# Redesigning an antibody against HPr, variant by variant

The target belongs to the HPr family of the bacterial phosphotransferase system and comes from Bacillaceae. The binding site spreads across its β-strands, its N-terminal tail and nearby loops and helices.

Target sequence: MSNKLESTATIQLEEKTYFDNLKMVARRANRYESYIVLESESKTVNGKSILGLSSFLRPSENVTLRAIGHDSRQAVQDIKHLFTHV

Starting antibody Fv: VH: EVQLVESGGGLVKPGGSLRLSCAASGFTIGDSEMHWVRQTPEKRLEWVATISGGGGNTYFPDSVKGRFTISRDNAKNSLYLQMNSLRAEDTAVYYCARGGIGDITVTPAGASVWGQGTTVTVSS VL: DIVMTQTPLSLSVTPGQPASISCKSSQRLAGEGQVDVLNWYLQKPGQSPQLLIYYAKIQASGVPDRFSGSGSGTDFTLKISRVEAEDVGVYYCMQKHGHPLTFGGGTKVEIK

The two are predicted to dock like this:
Amino acid sequence: MSNKLESTATIQLEEKTYFDNLKMVARRANRYESYIVLESESKTVNGKSILGLSSFLRPSENVTLRAIGHDSRQAVQDIKHLFTHV
Amino acid sequence: EVQLVESGGGLVKPGGSLRLSCAASGFTIGDSEMHWVRQTPEKRLEWVATISGGGGNTYFPDSVKGRFTISRDNAKNSLYLQMNSLRAEDTAVYYCARGGIGDITVTPAGASVWGQGTTVTVSS
Amino acid sequence: DIVMTQTPLSLSVTPGQPASISCKSSQRLAGEGQVDVLNWYLQKPGQSPQLLIYYAKIQASGVPDRFSGSGSGTDFTLKISRVEAEDVGVYYCMQKHGHPLTFGGGTKVEIK
């Protein structure tokens, strides 16, 4: 029986901040065991993949950060901080 | 407990109107992406409407665009589907369903919630 | 519109035996670095659909481990390693890559 947890947060992306931080986002996401995605209306990308993150070209759009796994809450909090700090 | 309950279905003549309601409990509907999905008598599932979390962007397939409207009332924690110019092919069981969730939230993985459904019959 | 084609239309399975259901999309769902937003649902007799698998391969909480999803691009599979009596119902795939959201036609699973 699966008992995995899912944690989500809404992030408002600014294009410059997003692209300046792609490598840091991928690096931070790879610290966690959780499966991590960024979702927009039109795309869902792998949050651990620089290639995936670089294809996500939606400035000024609200985006869902979603993590699935036992460390998902920490993953979401940590990654959300990258976007709010800048 | 997270729960969705649909109501407002019934028998209506072609060209008529119905308003479906979906009462939510256990979560704040205004933060959630919400959907209406219908199941035809042939048991096919068809997406009918989406309202996005927070801002309320709405989306519809061509089959209902211009005839159906989706809305929510955060004070009543309820979702609505206004159906106008009904046709026989709109006959179905209508479900509301929760999609994505906004603010930081921890839930069981894939916490998808569908209501029990409400039946709409469009017949002469 | 993305057409989702399920096969077979029905299965009759001896309890304890495996079952496999295919879902094919008319076009590639995810590209490189993207995630296939492909869900599997089970509708048991007299019930609403319930989510089994999302992102093609992630089990929803409370779903038995005998259910697994796989595939990418256009070809997706739901497997039940050992079918039990409570697994009877209609299985649907659904894509959420864009509008319209579309479902497969369903696969009815029965016990032999």

HC and LC mark the antibody's heavy and light chain residues, numbered sequentially along each chain; unprefixed residues are the target's. All structures and outcomes here are computed, and none is confirmed by experiment.

Initially, CDR-H3 runs alongside the target from K4 to T10, pairing backbone to backbone. CDR-L1 meets T44 through N46, while CDR-L2 covers Y35, R66 and I68.

## HC A109W and LC V35Y/Q59T

Problem: Is predicted binding weaker or stronger with these substitutions?

Solution: Much weaker. Originally, HC A109 bonds to the K4 backbone, LC V35 nestles among Y35, T44, V45 and N46, and LC Q59 touches S2. The variant cannot be placed reliably, so crowding by the aromatic rings is only a guess.

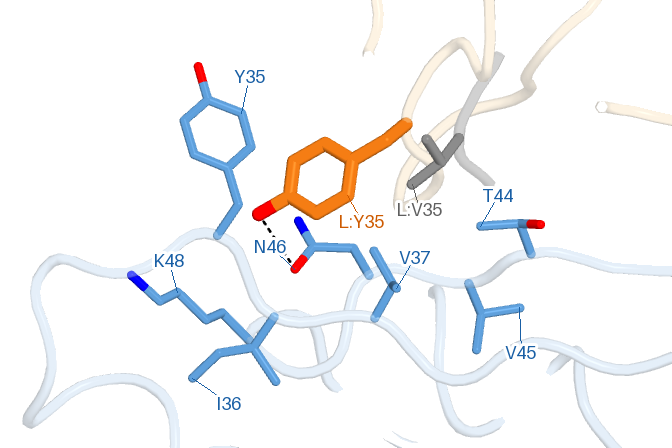
LC V35Y near Y35, T44 and N46, with the old side chain gray, the new orange and target residues blue. In every panel, a dashed line is a polar contact in that particular model; the description keeps to bonds found in a majority of the models.

## HC A109S and LC K57S

Problem: Is this pair tolerated without loss of predicted affinity?

Solution: No, much is lost. The original residues rest against K4 and Y35, respectively, but no trustworthy structure shows what the serines do.

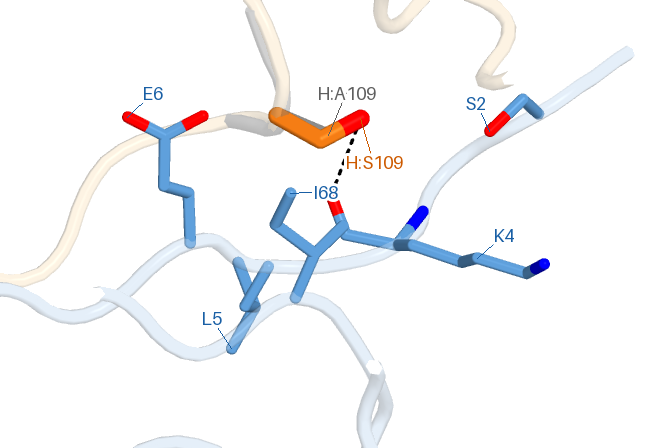
HC A109S beside K4, L5 and E6.

## HC I101V/V106T

Problem: What is the expected consequence for binding?

Solution: Essentially none. HC 101 still only grazes the target. HC T106, shaped like valine, keeps the L5 contact and trades packing against R73 for hydrogen bonds to S7 and R73, apparently an even exchange.

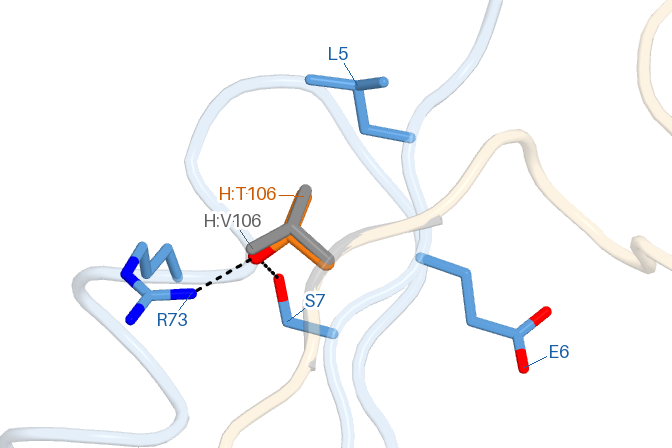
HC V106T with L5, S7 and R73.

## HC G99L/I104L and LC Q34E

Problem: Is this variant a predicted upgrade over the best design so far?

Solution: Yes, and all three substitutions carry forward. LC Q34 only brushes K43, whereas negatively charged LC E34 forms a salt bridge with it. HC 104 exchanges A9 and K80 for Q77, keeps V76 and pairs with the T8 backbone, while HC G102 switches its bond from T10 to T8. HC 99 makes no lasting contact either way. The charge pair plausibly helps, but no substitution is tested alone.

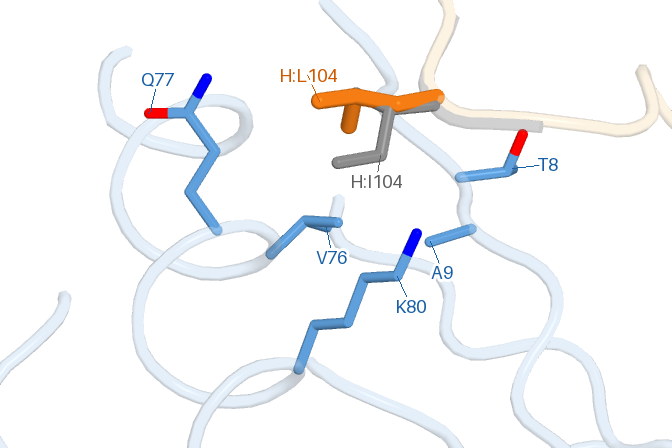
HC I104L among T8, V76, Q77 and K80.

## HC G100N/I101V

Problem: Does this pair strengthen the modelled hold on the target?

Solution: Yes, and both substitutions are kept. Previously, both positions only skim R66. Now HC N100 lies against it and HC V101 bonds to it through the backbone. HC D103 gains a bond to T10 and LC I58 contacts I68, although HC T105 releases T8. Since HC I101V brings no gain in its earlier pairing, the asparagine or the changed surroundings probably matter.

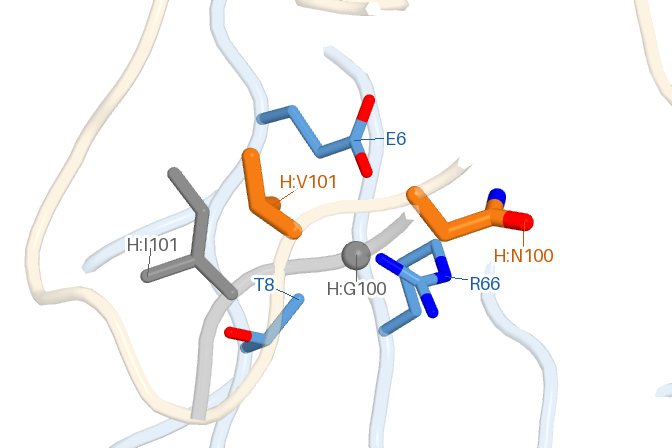
HC G100N/I101V near E6, T8 and R66.

## HC N100Q and LC Y54H

Problem: Do these substitutions strengthen predicted binding?

Solution: No, it weakens. The longer HC Q100 stays on R66 and reaches E39, but LC H54 loses tyrosine's hydrogen bond to E6 and most of its packing against E6 and I68. Those losses may outweigh the new bond.

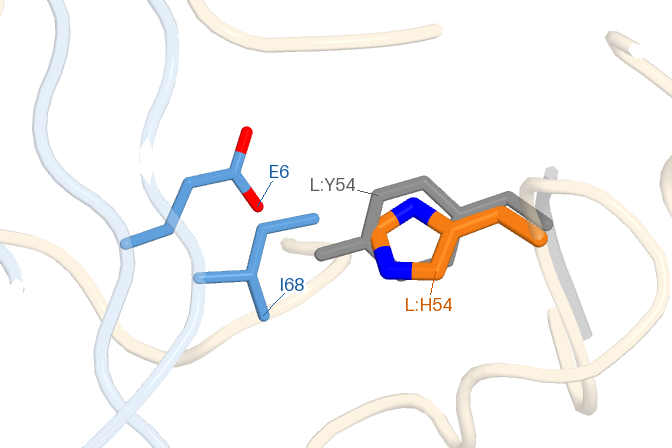
LC Y54H beside E6 and I68.

## HC G55S and LC H99T

Problem: Weaker or stronger: how is this variant expected to bind?

Solution: Neither. Both positions lack lasting target contact before and after, and losing the bond from HC V101 to R66 has little apparent cost.

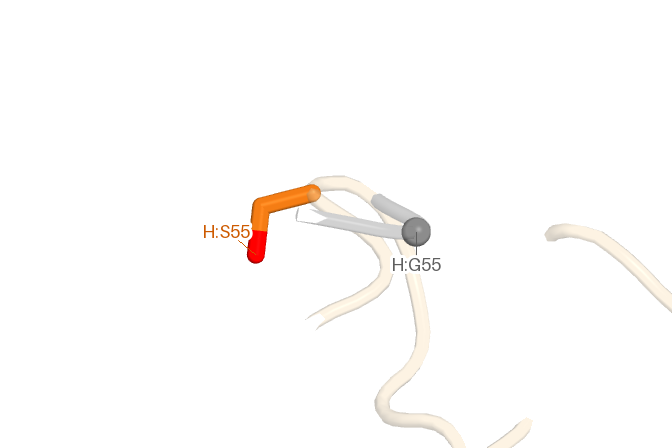
HC G55S, with no target residue close enough to draw.

## HC G110A and LC G98A

Problem: Are these alanines tolerated without loss of computed affinity?

Solution: No, it falls sharply. HC 110 loses its backbone bond to E6, LC 98 loses a faint touch on E41, and HC L104 unpairs from T8. Either glycine may allow a backbone shape that alanine disfavors.

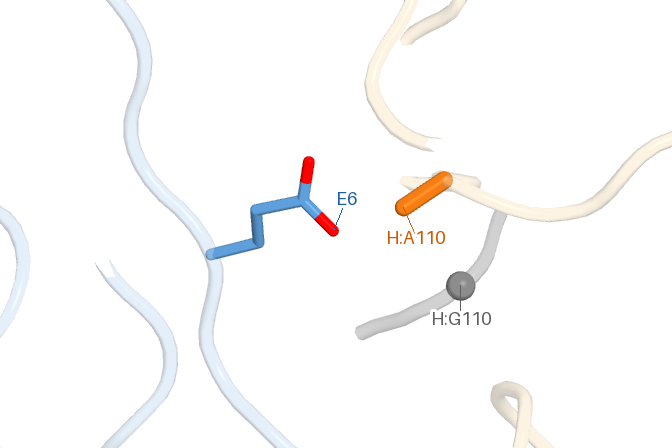
HC G110A near E6.

## HC A111Q and LC K57S/H99T

Problem: What does this variant do to predicted binding?

Solution: It leaves it about the same. LC S57 gives up lysine's packing against Y35, suggesting that contact is dispensable. The other two positions stay clear of the target.

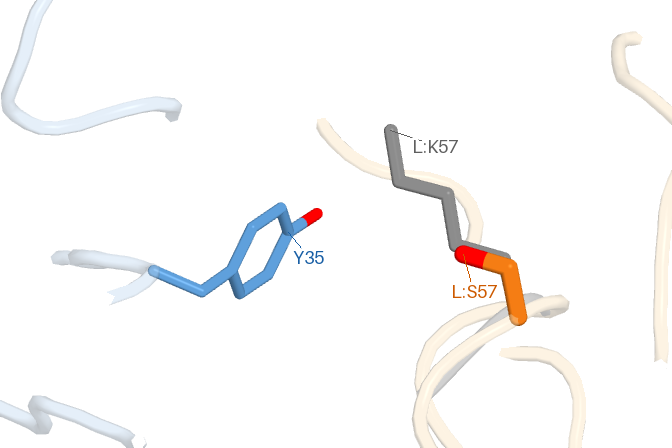
LC K57S beside Y35.

## HC G55S/S112T and LC H99T

Problem: Is this combination a computed upgrade?

Solution: No, it is a sideways move. None of these positions engages the target before or after, and a new contact between HC L104 and A9 brings no evident benefit.

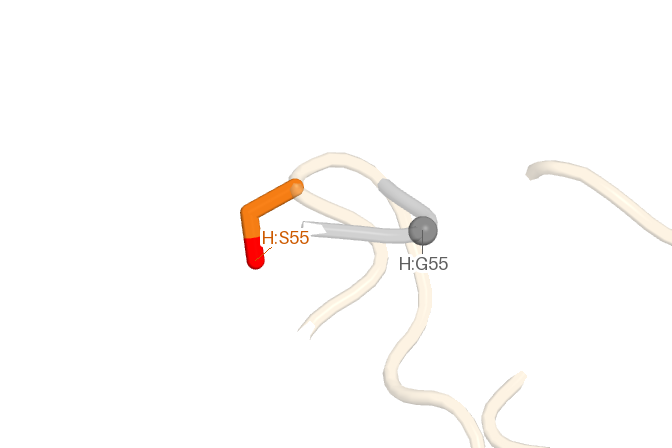
HC G55S, with the old binder overlaid on the new pose and no target residue nearby.

## HC A109S and LC Q59R

Problem: Does this pair tighten the predicted grip?

Solution: No, it loosens greatly. HC S109 keeps alanine's contacts with K4, and LC 59 remains marginal. Elsewhere, HC D103 loses its T10 bond and LC I58 leaves I68, but the local contacts do not explain so large a drop.

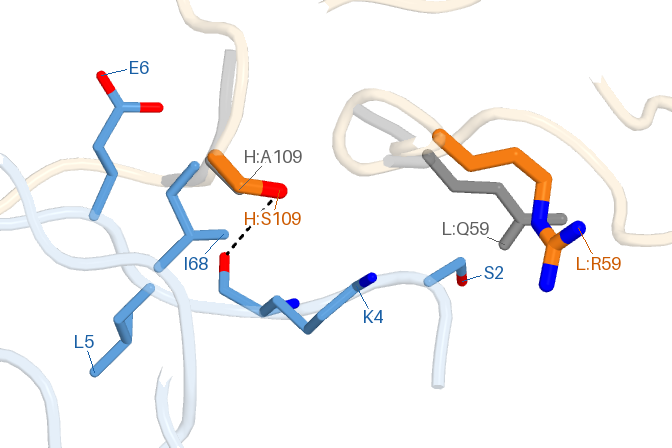
HC A109S and LC Q59R around S2, K4 and E6.

## HC L104I/V106T

Problem: Do these substitutions strengthen modelled binding?

Solution: No, it stays about level. HC I104 swaps bonding with T8 for packing against A9, while HC T105 takes over the T8 pairing and HC D103 releases A9 and T10. HC T106 keeps L5 and exchanges R73 for a bond to S7. Gains and losses seem to balance.

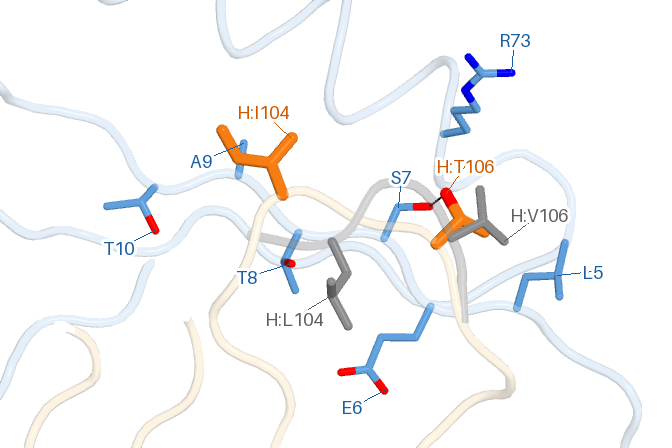
HC L104I/V106T along L5 to T10, near R73.

## HC G102Q/D103Q/T107N

Problem: Is predicted binding weaker or stronger with these amides?

Solution: Much weaker. The pose shifts, and the glutamines only graze the target. HC 103 loses its hold on T8, A9 and T10, HC N107 lacks the backbone pairing with E6, and HC L104 unpairs from T8. Together, the substitutions appear to pull the loop off the strand.

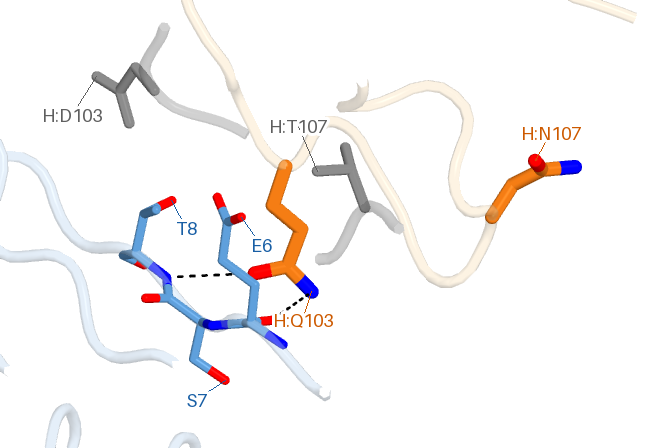
HC D103Q/T107N near E6, S7 and T8, with the old binder overlaid on the new pose.

## HC G110P and LC Y54F

Problem: Does expected affinity survive this pair?

Solution: No, it drops steeply. Both positions lose their hydrogen bonds to E6, though LC F54 still touches I68. Proline lacks a backbone NH and phenylalanine lacks a hydroxyl, so either could contribute.

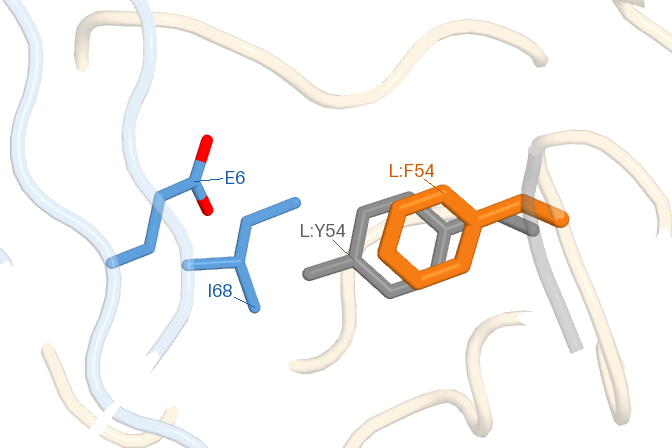
LC Y54F beside E6 and I68.

## HC L104P/A109T and LC G33H

Problem: What is the predicted effect on binding?

Solution: A large reduction. The original residues pair with the backbones of T8, K4 and N46, respectively. Proline or added bulk could disrupt that pairing, but the variant yields no dependable structure to check.

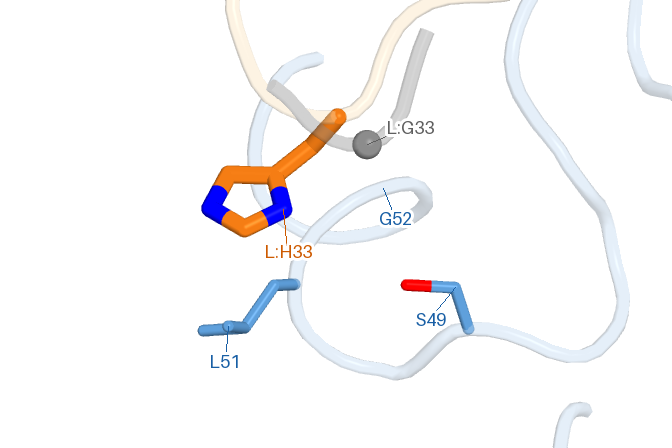
LC G33H near S49, L51 and G52.

## HC V101L/D103Y

Problem: Are these larger side chains a predicted upgrade?

Solution: No, a downgrade. HC L101 loses the backbone bond to R66. HC Y103 keeps its bond to T8 but loses A9 and T10, suggesting that compact aspartate fits better.

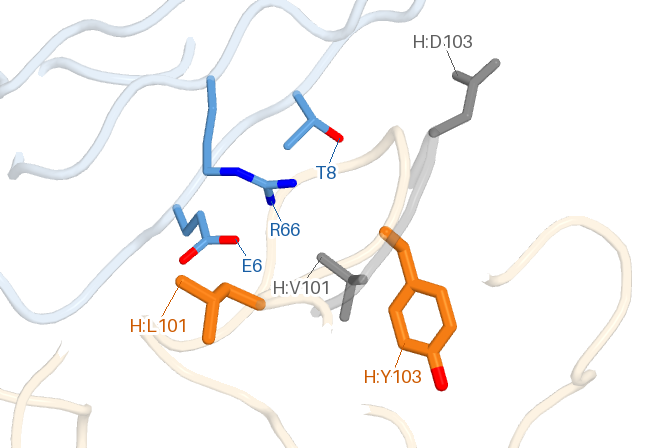
HC V101L/D103Y near E6, T8 and R66, with the old binder overlaid on the new pose.

## HC A109S and LC E34G

Problem: Does this pair strengthen the computed hold?

Solution: No, it becomes far weaker. LC G34 has no side chain to form the K43 salt bridge. HC S109 retains its K4 contacts, yet its presence in other poor variants means the bridge cannot take all the blame.

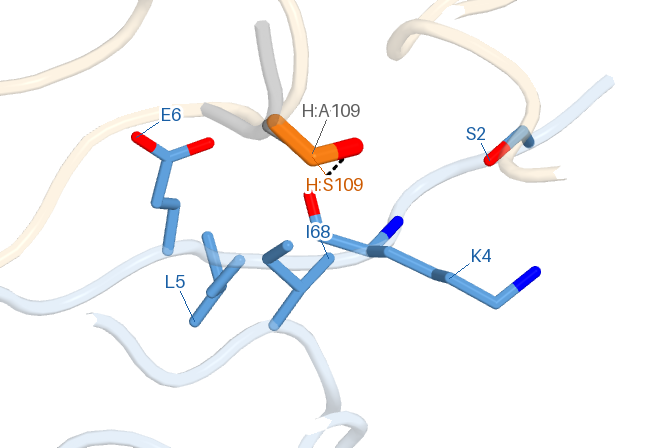
HC A109S with K4, E6 and I68.

## HC L104I/S112I

Problem: Do these isoleucines strengthen predicted binding?

Solution: No, it weakens greatly. HC I104 keeps the T8 pairing and adds packing against A9, V76 and K80, while HC D103 releases A9 and T10. HC 112 stays off the target. Since HC L104I is tolerated earlier, suspicion falls on HC S112I, though the contacts do not show why.

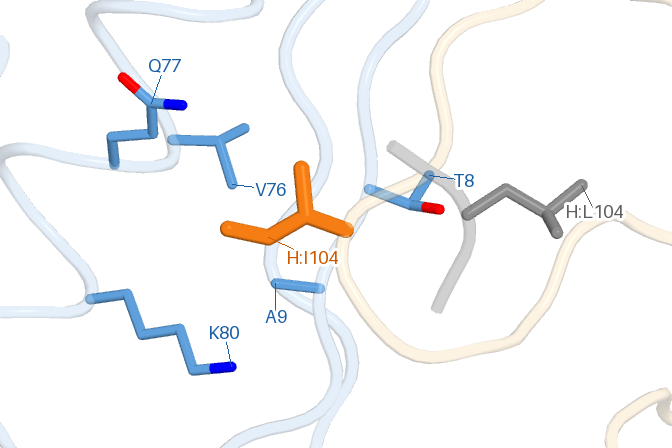
HC L104I among T8, A9, V76 and K80, with the old binder overlaid on the new pose.

## HC G99L/G100N/I101V/I104L and LC Q34E

The best design overall carries these five substitutions. It is predicted to bind far better than the start, with a confidently modelled interface.

Final sequence: VH: EVQLVESGGGLVKPGGSLRLSCAASGFTIGDSEMHWVRQTPEKRLEWVATISGGGGNTYFPDSVKGRFTISRDNAKNSLYLQMNSLRAEDTAVYYCARLNVGDLTVTPAGASVWGQGTTVTVSS VL: DIVMTQTPLSLSVTPGQPASISCKSSQRLAGEGEVDVLNWYLQKPGQSPQLLIYYAKIQASGVPDRFSGSGSGTDFTLKISRVEAEDVGVYYCMQKHGHPLTFGGGTKVEIK

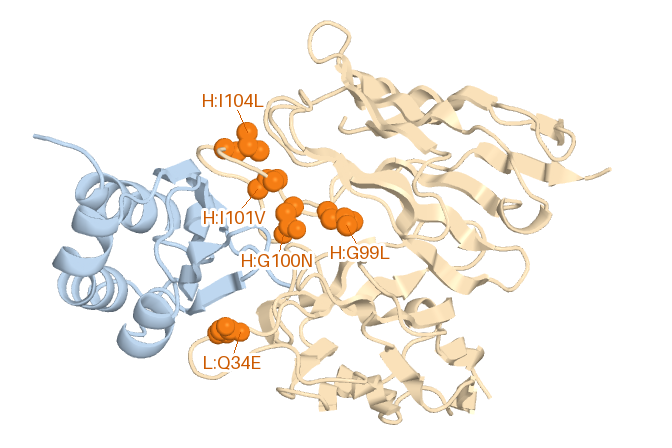
The final complex, with the target pale blue, the binder pale orange and changed side chains as orange spheres.

## What this target wants

The predictions favor a CDR-H3 whose backbone follows K4 to T8, bonding through HC D103, L104, T105, T107, A109 and G110, all on that loop. They favor a short polar side chain at HC 103 for T10, an aliphatic one at HC 104, and valine or threonine at HC 106 against L5. HC N100 and HC V101 engage R66, while HC Y59 meets E41.

On the light chain, the preferred design has acidic LC E34 opposite K43, hydrophobic LC V35 against the sheet, and the tyrosines LC Y54 and LC Y55 bonding to E6 and R66.

The predictions argue against enlarging HC A109 or HC G110, removing the hydrogen bonds to E6, or putting a bulky hydrophobic residue at HC 112. Each warning is inferred from variants that combine substitutions. Changes at HC 55, HC 111 and LC 99, which lack lasting target contact, offer no predicted gain.